# Designing a nanobody against an ANTAR domain

The target is an ANTAR domain-containing protein from Dactylosporangium cerinum, possibly just one domain of it. The site is mostly helical and mixes charged and hydrophobic side chains.

Target sequence: NEVLTEQLQGALNNRIIIEQAKGAVAQANNVSVDVAFELIRAYARRTRRRLSDVALHMATDATSRADITRD

Starting nanobody: QVQLQESGGGLVQAGGSLRLSCAASGTFLIGYDNGWYRQAPGKEREFVATIGRSGFTYYADSVKGRFTISRDNAKNTVYLQMNSLKPEDTAVYYCAVDTGYDYYDDTDYQYWGQGTQVTVSS

A model of the two together, with the target as the first chain:
């Protein structure tokens, strides 16, 4: 149960930054927020980075938002 | 228990086509991210294509325009249609599914198939 509670708290913290990133990426790439989220997840996966780390960069650094479609 | 079974690999001449299938049991694929990866001898496993839980598709630059990922939810199967095959496409192809919560920090695929060999001769 402690492990489950920690996972839920981490997911809540991640959600806040991810929602900000979804908005920023959607605007920068002229796509829906659902597509932006899939782009963010795909980018995190292929770069082997934490979702929250990628989201933080996308939410705070306008130049990184264009990199989401690049390898 | 979740199991993924690839099929459709084989030997094909350059310029040819193959269609890979990945049938899932123990989970439905709808609602999850699915992907194809490949690994050539002596090389790291590399990304090929993904179909996201909302249906959005994304491809590695090396396969764009030649490969198509799709999902048939009724058959619980993901496909990779490979056209205009090149010798450099030779690899073992793996399918994968991410059944994790979509906001979870670790986006790695949780389940992987055993792979199917694709060999493209010149």
């Amino acid at each position: 149960n402690e492990v489950l509670t920690e996972q839920l708290q981490g997911a809540l913290n991640n959600r806040i930054i991810i929602e900000q990133a979804k908005g920023a990426v959607a605007q920068a790439n002229n796509v829906s927020v659902d597509v932006a989220f899939e782009l963010i997840r795909a980018y995190a996966r292929r770069t082997r980075r934490r979702l929250s780390d990628v989201a933080l960069h996308m939410a705070t650094d306008a130049t990184s938002r264009a990199d989401i479609t690049r390898d | 228990q979740v199991q993924l079974q690839e099929s459709g690999g084989g030997l094909v001449q350059a310029g040819g086509s193959l269609r890979l299938s990945c049938a899932a049991s123990g989970t439905f694929l709808i609602g999850y991210d699915n992907g194809w990866y490949r690994q050539a001898p002596g090389k790291e496993r590399e990304f090929v294509a993904t179909i996201g839980r909302s249906g959005f598709t994304y491809y590695a630059d090396s396969v764009k325009g030649r490969f198509t990922i799709s999902r048939d939810n009724a058959k619980n199967t993901v496909y990779l249609q490979m056209n205009s095959l090149k010798p450099e496409d030779t690899a073992v192809y793996y399918c994968a599914v991410d059944t994790g919560y979509d906001y979870y920090d670790d986006t790695d695929y949780q389940y992987w198939g055993q792979g199917t060999q694709v060999t493209v001769s010149s």

All structures and binding outcomes here are computed, not measured. Numbering runs sequentially along each chain, without an antibody scheme, and residues belong to the binder unless marked as the target's.

Each design modifies the template, the best binder so far. Its substitutions are kept only if it becomes the new template.

## Glycine 52 to leucine, tyrosine 59 to threonine, aspartate 98 to glutamate

What do these substitutions do to affinity?

Prediction: They reduce it.

In the template's CDR2, Gly52 grazes target Glu38 and Tyr59 makes no steady contact. CDR3 Asp98 forms salt bridges with target Arg41 and Arg45. Glutamate preserves that charge, but the design has no reliable pose to explain the loss.

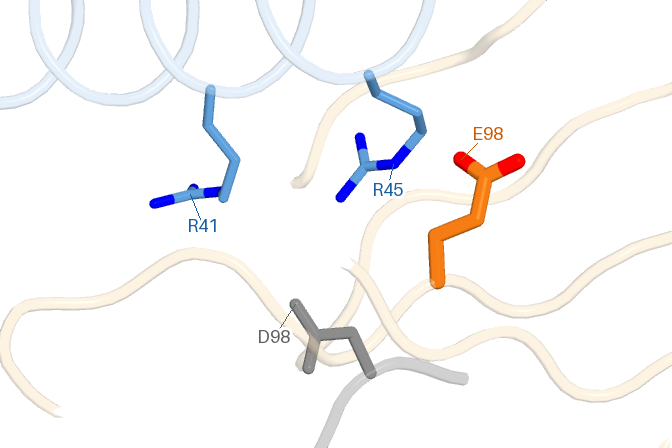
Aspartate 98 to glutamate near target Arg41 and Arg45, with the old side chain gray, the new orange and target residues blue. Each close-up shows one of several predicted models, with close polar atoms joined by dashes; the text goes by what most predictions agree on, which may be fewer bonds.

## Aspartate 33 to tryptophan, glycine 52 to arginine, serine 54 to aspartate

Does this design bind more tightly than the template?

Prediction: No, binding is weaker.

CDR1 Asp33 pairs with target Arg41 and Arg45, which tryptophan cannot do. CDR2 Ser54 hydrogen-bonds to target Glu38, which might repel aspartate. The new pose is uncertain.

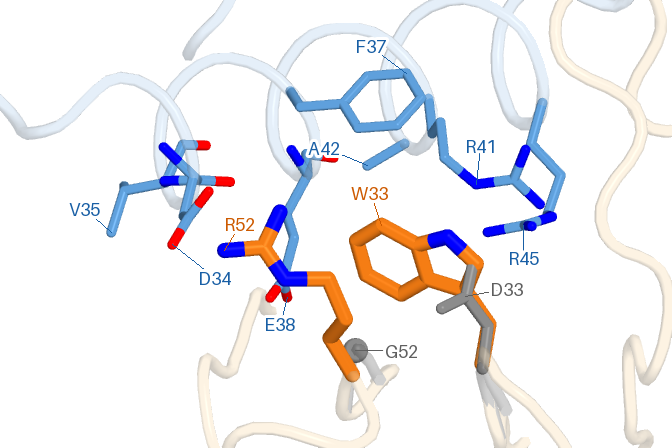
Aspartate 33 to tryptophan and glycine 52 to arginine, overlaid on the template's pose near target Glu38, Arg41 and Arg45.

## Glycine 55 to lysine, aspartate 102 to methionine, threonine 107 to phenylalanine

Do these substitutions disrupt association?

Prediction: Yes, association is disrupted.

CDR2 Gly55 skims target Glu38. In CDR3, Asp102 rests on target Phe37 and Thr107 on target Arg45 and Leu51. Bulkier replacements may not fit, though no dependable pose emerges.

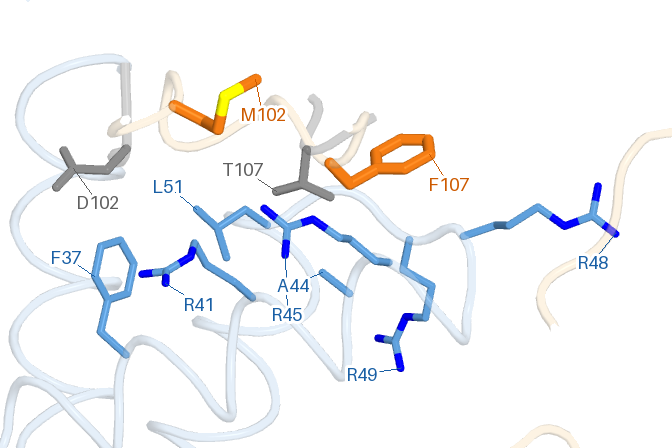
Threonine 107 to phenylalanine and aspartate 102 to methionine near target Phe37, Arg45 and Leu51.

## Tyrosine 58 to glutamate, tyrosine 101 to arginine, tyrosine 104 to lysine

What is the binding verdict?

Prediction: Unfavorable, with weaker binding.

CDR2 Tyr58 lies against target Arg46, while CDR3 Tyr101 and Tyr104 brush target Arg41. Removing these rings and adding positive charge near that arginine could both hurt, but the pose is unresolved.

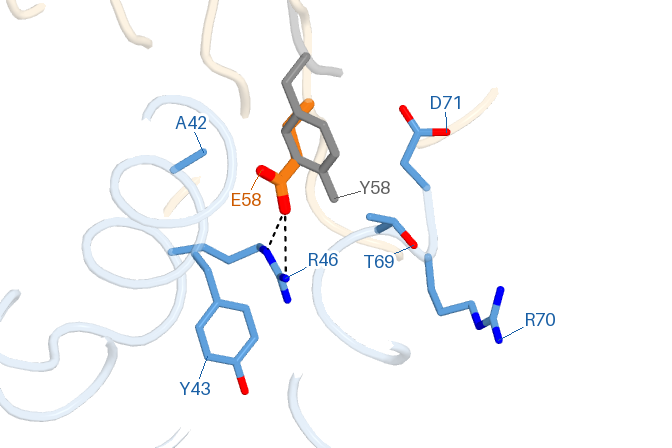
Tyrosine 58 to glutamate near target Arg46 and Asp71.

## Glycine 52 to arginine, serine 54 to asparagine, aspartate 102 to leucine

Is this a gain, a loss or neutral for binding?

Prediction: A large loss.

Gly52 and Ser54 adjoin target Glu38, and Asp102 hydrogen-bonds through its backbone to target Arg41. Arginine may crowd the space glycine leaves, but without a trustworthy pose the cause stays open.

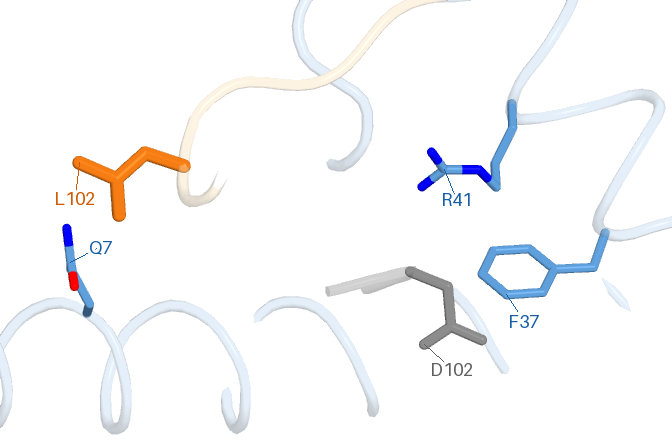
Aspartate 102 to leucine, overlaid on the template's pose near target Phe37 and Arg41.

## Glycine 52 to leucine, tyrosine 58 to phenylalanine

What does this pair do to affinity?

Prediction: It raises it, and this design becomes the template.

Where glycine hardly reaches, Leu52 packs against target Glu38, Leu39 and Ala42. Phe58 keeps tyrosine's contact with target Arg46 and adds target Leu39, Thr69, Arg70 and Asp71. Broader nonpolar packing probably helps, though neither substitution is isolated.

The framework also engages, with Glu44 pairing with target Arg48 and Phe47 meeting target Arg46. Asp33 loses its bridge to target Arg41.

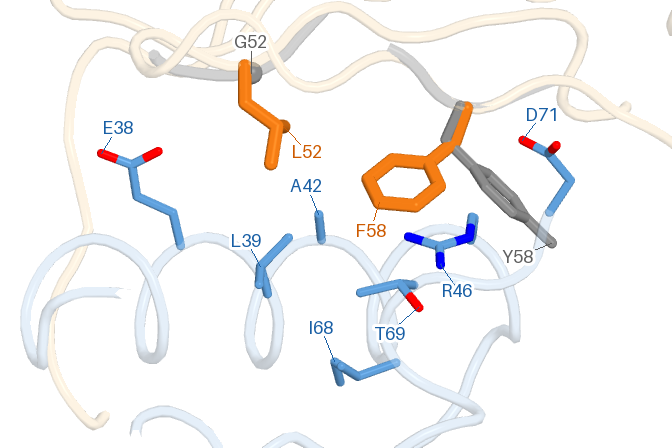
Tyrosine 58 to phenylalanine and glycine 52 to leucine near target Leu39, Ala42 and Arg46, with the old binder overlaid on the new pose.

## Arginine 53 to serine, phenylalanine 56 to methionine, phenylalanine 58 to threonine

Is binding tighter than the template's?

Prediction: No, it is far weaker.

These CDR2 substitutions remove Arg53, which pairs with target Glu38, and both rings covering target Leu39. Lost charge pairing and packing are plausible causes, although the design cannot be placed confidently.

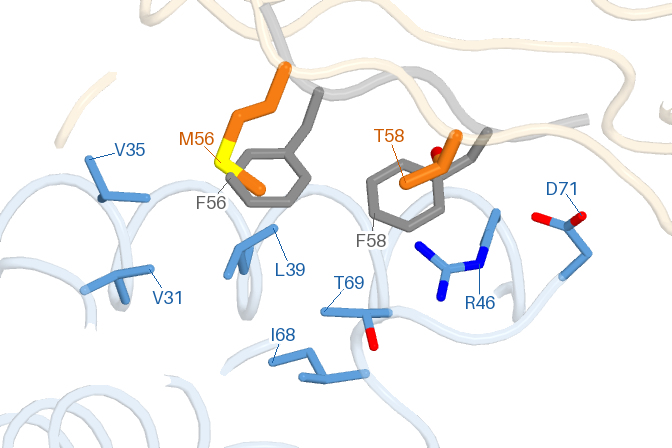
Phenylalanine 58 to threonine and phenylalanine 56 to methionine near target Val31, Leu39 and Arg46.

## Leucine 52 to tyrosine, phenylalanine 56 to valine, tyrosine 103 to tryptophan

Is association with the target disrupted?

Prediction: Yes, severely.

Tyrosine may overfill Leu52's space, while valine may fall short of Phe56's partners, target Val31 and Leu39. Tryptophan lacks the hydroxyl of CDR3 Tyr103, which hydrogen-bonds to target Glu19 and Lys22. No reliable pose confirms these ideas.

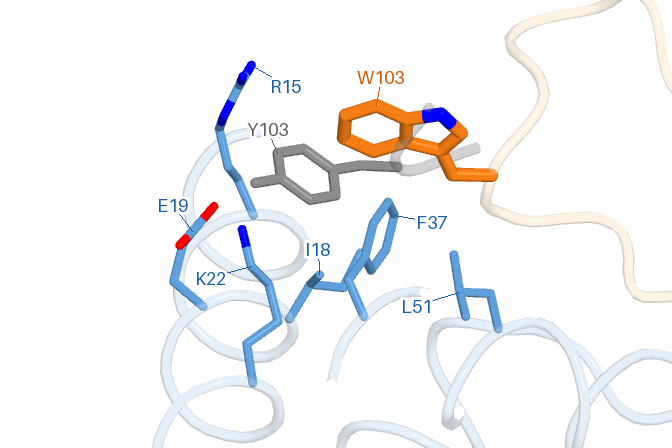
Tyrosine 103 to tryptophan near target Ile18, Glu19 and Lys22.

## Phenylalanine 58 to tyrosine, tyrosine 104 to arginine, threonine 107 to tyrosine

What is the verdict on binding here?

Prediction: Unfavorable, as binding weakens.

Tyr58 retains the packing and adds a hydrogen bond to target Ile68's backbone. However, Arg104 brings positive charge close to target Arg41 and Arg45, and Tyr107 trades threonine's contacts with those arginines for target Arg48 and Arg49. The framework's bonds to target Arg48 disappear. Repulsion and rearrangement may outweigh the additions.

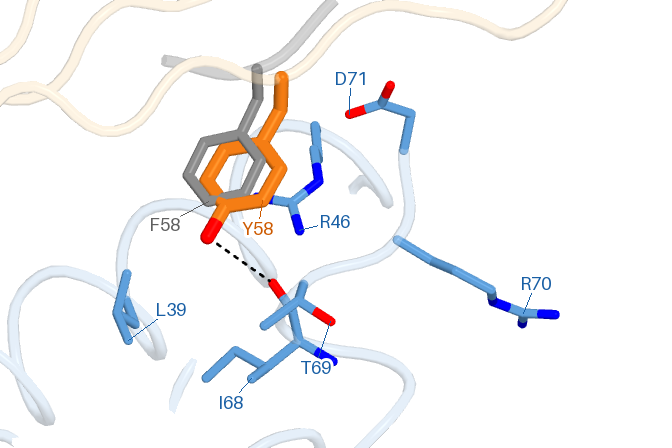
Phenylalanine 58 to tyrosine near target Leu39, Arg46 and Ile68.

## Arginine 53 to threonine, tyrosine 59 to serine, tyrosine 109 to histidine

For binding, is this gain, loss or neutral?

Prediction: Loss, by a wide margin.

Threonine cannot replace Arg53's salt bridge to target Glu38. Tyr59 now lies against target Asp71, and CDR3 Tyr109 against target Arg45, so smaller replacements may sacrifice packing. The pose remains in doubt.

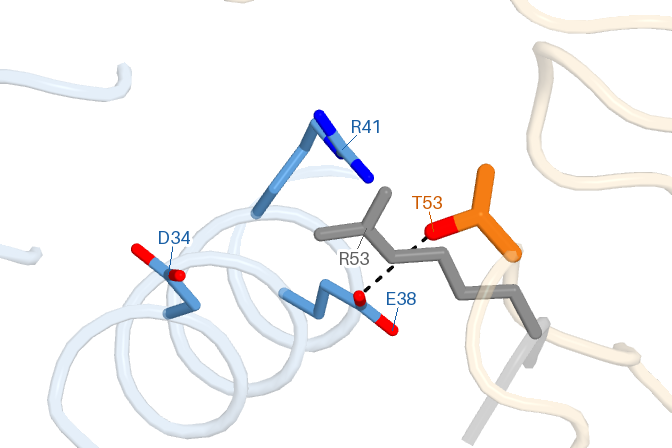
Arginine 53 to threonine near target Glu38 and Arg41.

## Phenylalanine 56 to tyrosine, aspartate 98 to glutamate, tyrosine 104 to glutamate

What happens to affinity?

Prediction: It rises, making this the new template.

Tyr56 stays on target Leu39 and swaps target Val31 for Val35. Glu98 packs against target Arg45 but loses aspartate's salt bridges. Glu104 meets target Ala11, where tyrosine only brushes target Leu51.

Meanwhile, Tyr101 settles against target Ile18 and Leu51. This packing, and extra negative charge near an arginine-rich surface, may explain the shared gain.

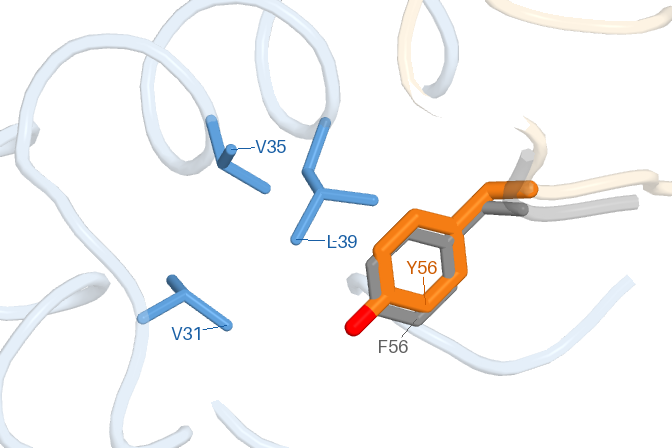
Phenylalanine 56 to tyrosine near target Val31, Val35 and Leu39.

## Aspartate 33 to arginine, tyrosine 59 to arginine

Does this pair tighten binding?

Prediction: No, binding is much weaker.

Arg33 replaces a salt bridge to target Arg45 with like charge beside target Arg41 and Arg45, so repulsion probably contributes. Arg59 loses the backbone hydrogen bond to target Asp71, and framework Phe47 leaves target Arg46.

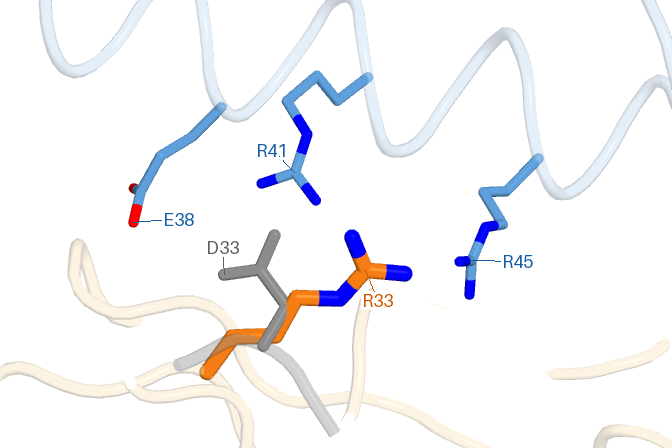
Aspartate 33 to arginine near target Glu38, Arg41 and Arg45.

## Arginine 53 to tyrosine, phenylalanine 58 to glutamate, glutamate 98 to glutamine

Do these changes disrupt association?

Prediction: Yes, greatly.

Arg53 and Glu98 lose their charges beside target Glu38 and Arg45, respectively. Glutamate at 58 would put an acid where a ring covers target Leu39 and Asp71, probably a poor match. No convincing pose is found.

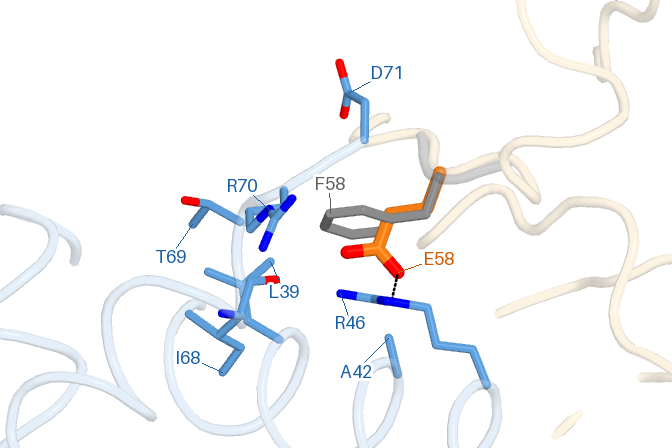
Phenylalanine 58 to glutamate near target Leu39, Arg46 and Asp71.

## Isoleucine 30 to serine, arginine 53 to lysine, aspartate 105 to threonine

What is the binding verdict on this combination?

Prediction: Favorable, with stronger binding, so it becomes the template.

CDR1 position 30 makes no steady contact either way. Lys53 only grazes target Glu38 and escapes arginine's like-charge approach to target Arg41. CDR3 Thr105 gives up a backbone hydrogen bond to target Arg50, while neighboring Asp106 gains one to target Leu51's backbone. Reduced repulsion and a reseated loop may both help.

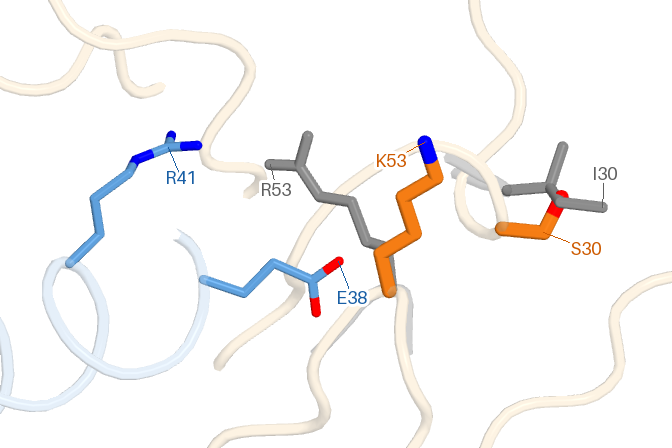
Arginine 53 to lysine and isoleucine 30 to serine, with target Glu38 and Arg41.

## Aspartate 33 to serine, glycine 100 to lysine, threonine 107 to glutamate

Does binding gain, lose or stay neutral?

Prediction: Neutral, so the template stays.

Ser33 loses the salt bridge to target Arg45 but also the like-charge approach to target Glu38. Glu98 gains a bridge to target Arg41, perhaps compensating. The CDR3 replacements hardly engage the target.

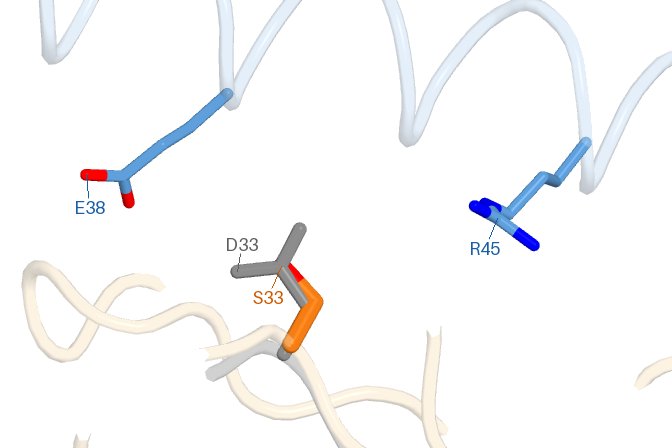
Aspartate 33 to serine near target Glu38 and Arg45.

## Glycine 100 to lysine, threonine 107 to glutamate

What do these two alone do to affinity?

Prediction: They leave it essentially unchanged, and the template stands.

Position 100 still only skims target Arg41, and position 107 still lacks steady contact. Since the previous design differs only by Ser33, that substitution also appears roughly neutral.

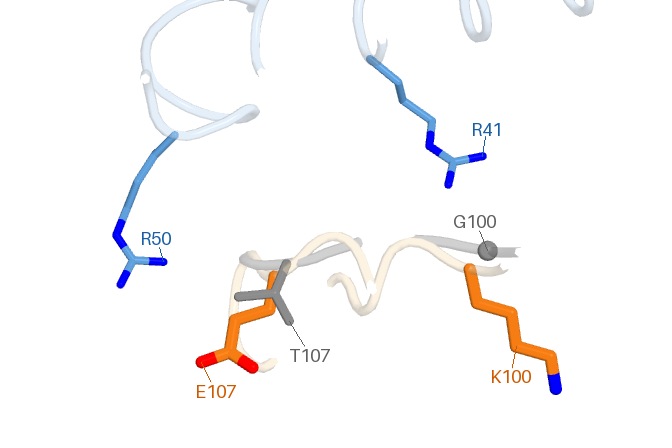
Glycine 100 to lysine and threonine 107 to glutamate, with target Arg41 and Arg50.

## Tyrosine 56 to serine, aspartate 106 to tyrosine, glutamine 110 to glutamate

Does this design bind more tightly than the template?

Prediction: No, binding is far weaker.

Ser56 abandons target Val35 and Leu39. Tyr106 exchanges aspartate's hydrogen bonds with target Leu51 and Ser52 for packing on target Asn14 and Ile18. CDR3 position 110 loses only a glancing contact with target Arg45, so the first two substitutions are likelier causes.

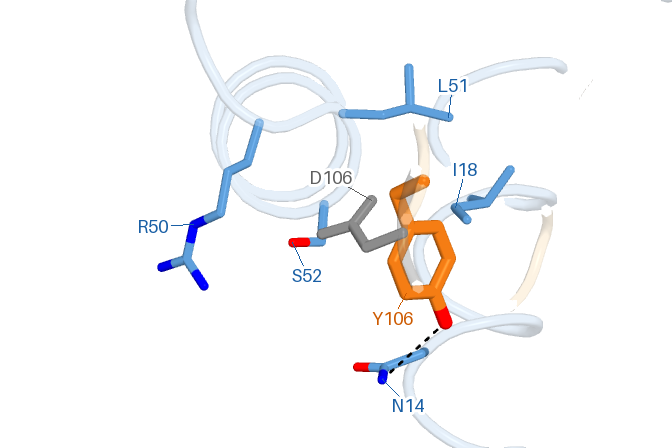
Aspartate 106 to tyrosine near target Asn14, Ile18, Leu51 and Ser52.

## The final design

The best design carries Ser30, Leu52, Lys53, Tyr56, Phe58, Glu98, Glu104 and Thr105. It is predicted to bind far better than the start, with moderate confidence in its interface.

Final sequence: QVQLQESGGGLVQAGGSLRLSCAASGTFLSGYDNGWYRQAPGKEREFVATILKSGYTFYADSVKGRFTISRDNAKNTVYLQMNSLKPEDTAVYYCAVETGYDYETDTDYQYWGQGTQVTVSS

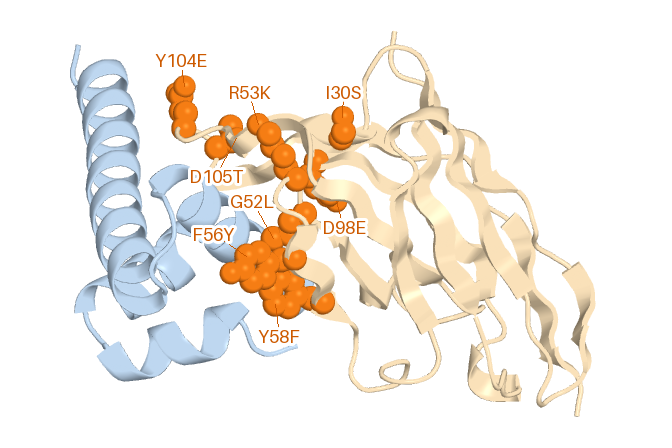
The final complex, with the target pale blue, the binder pale orange and substituted side chains as orange spheres.

## What this target wants

The predictions favor nonpolar packing around target Leu39, with leucine at 52 and aromatic rings at 56 and 58. Tyr59 and framework Lys64 meet target Asp71, while framework Glu44 and Phe47 meet target Arg48 and Arg46.

In CDR3, they favor acids at 98 and 108 facing target Arg41 or Arg45, tyrosines at 101 and 103 against target Ile18, and Asp106 hydrogen-bonding to target Leu51 and Ser52. Asp33 appears dispensable.

They disfavor designs with added positive charge at 33 or 104, arginine or tyrosine at 52, uncharged residues at 53, or rings removed at 56, 58 or 59. Because substitutions come in groups, these preferences remain inferences.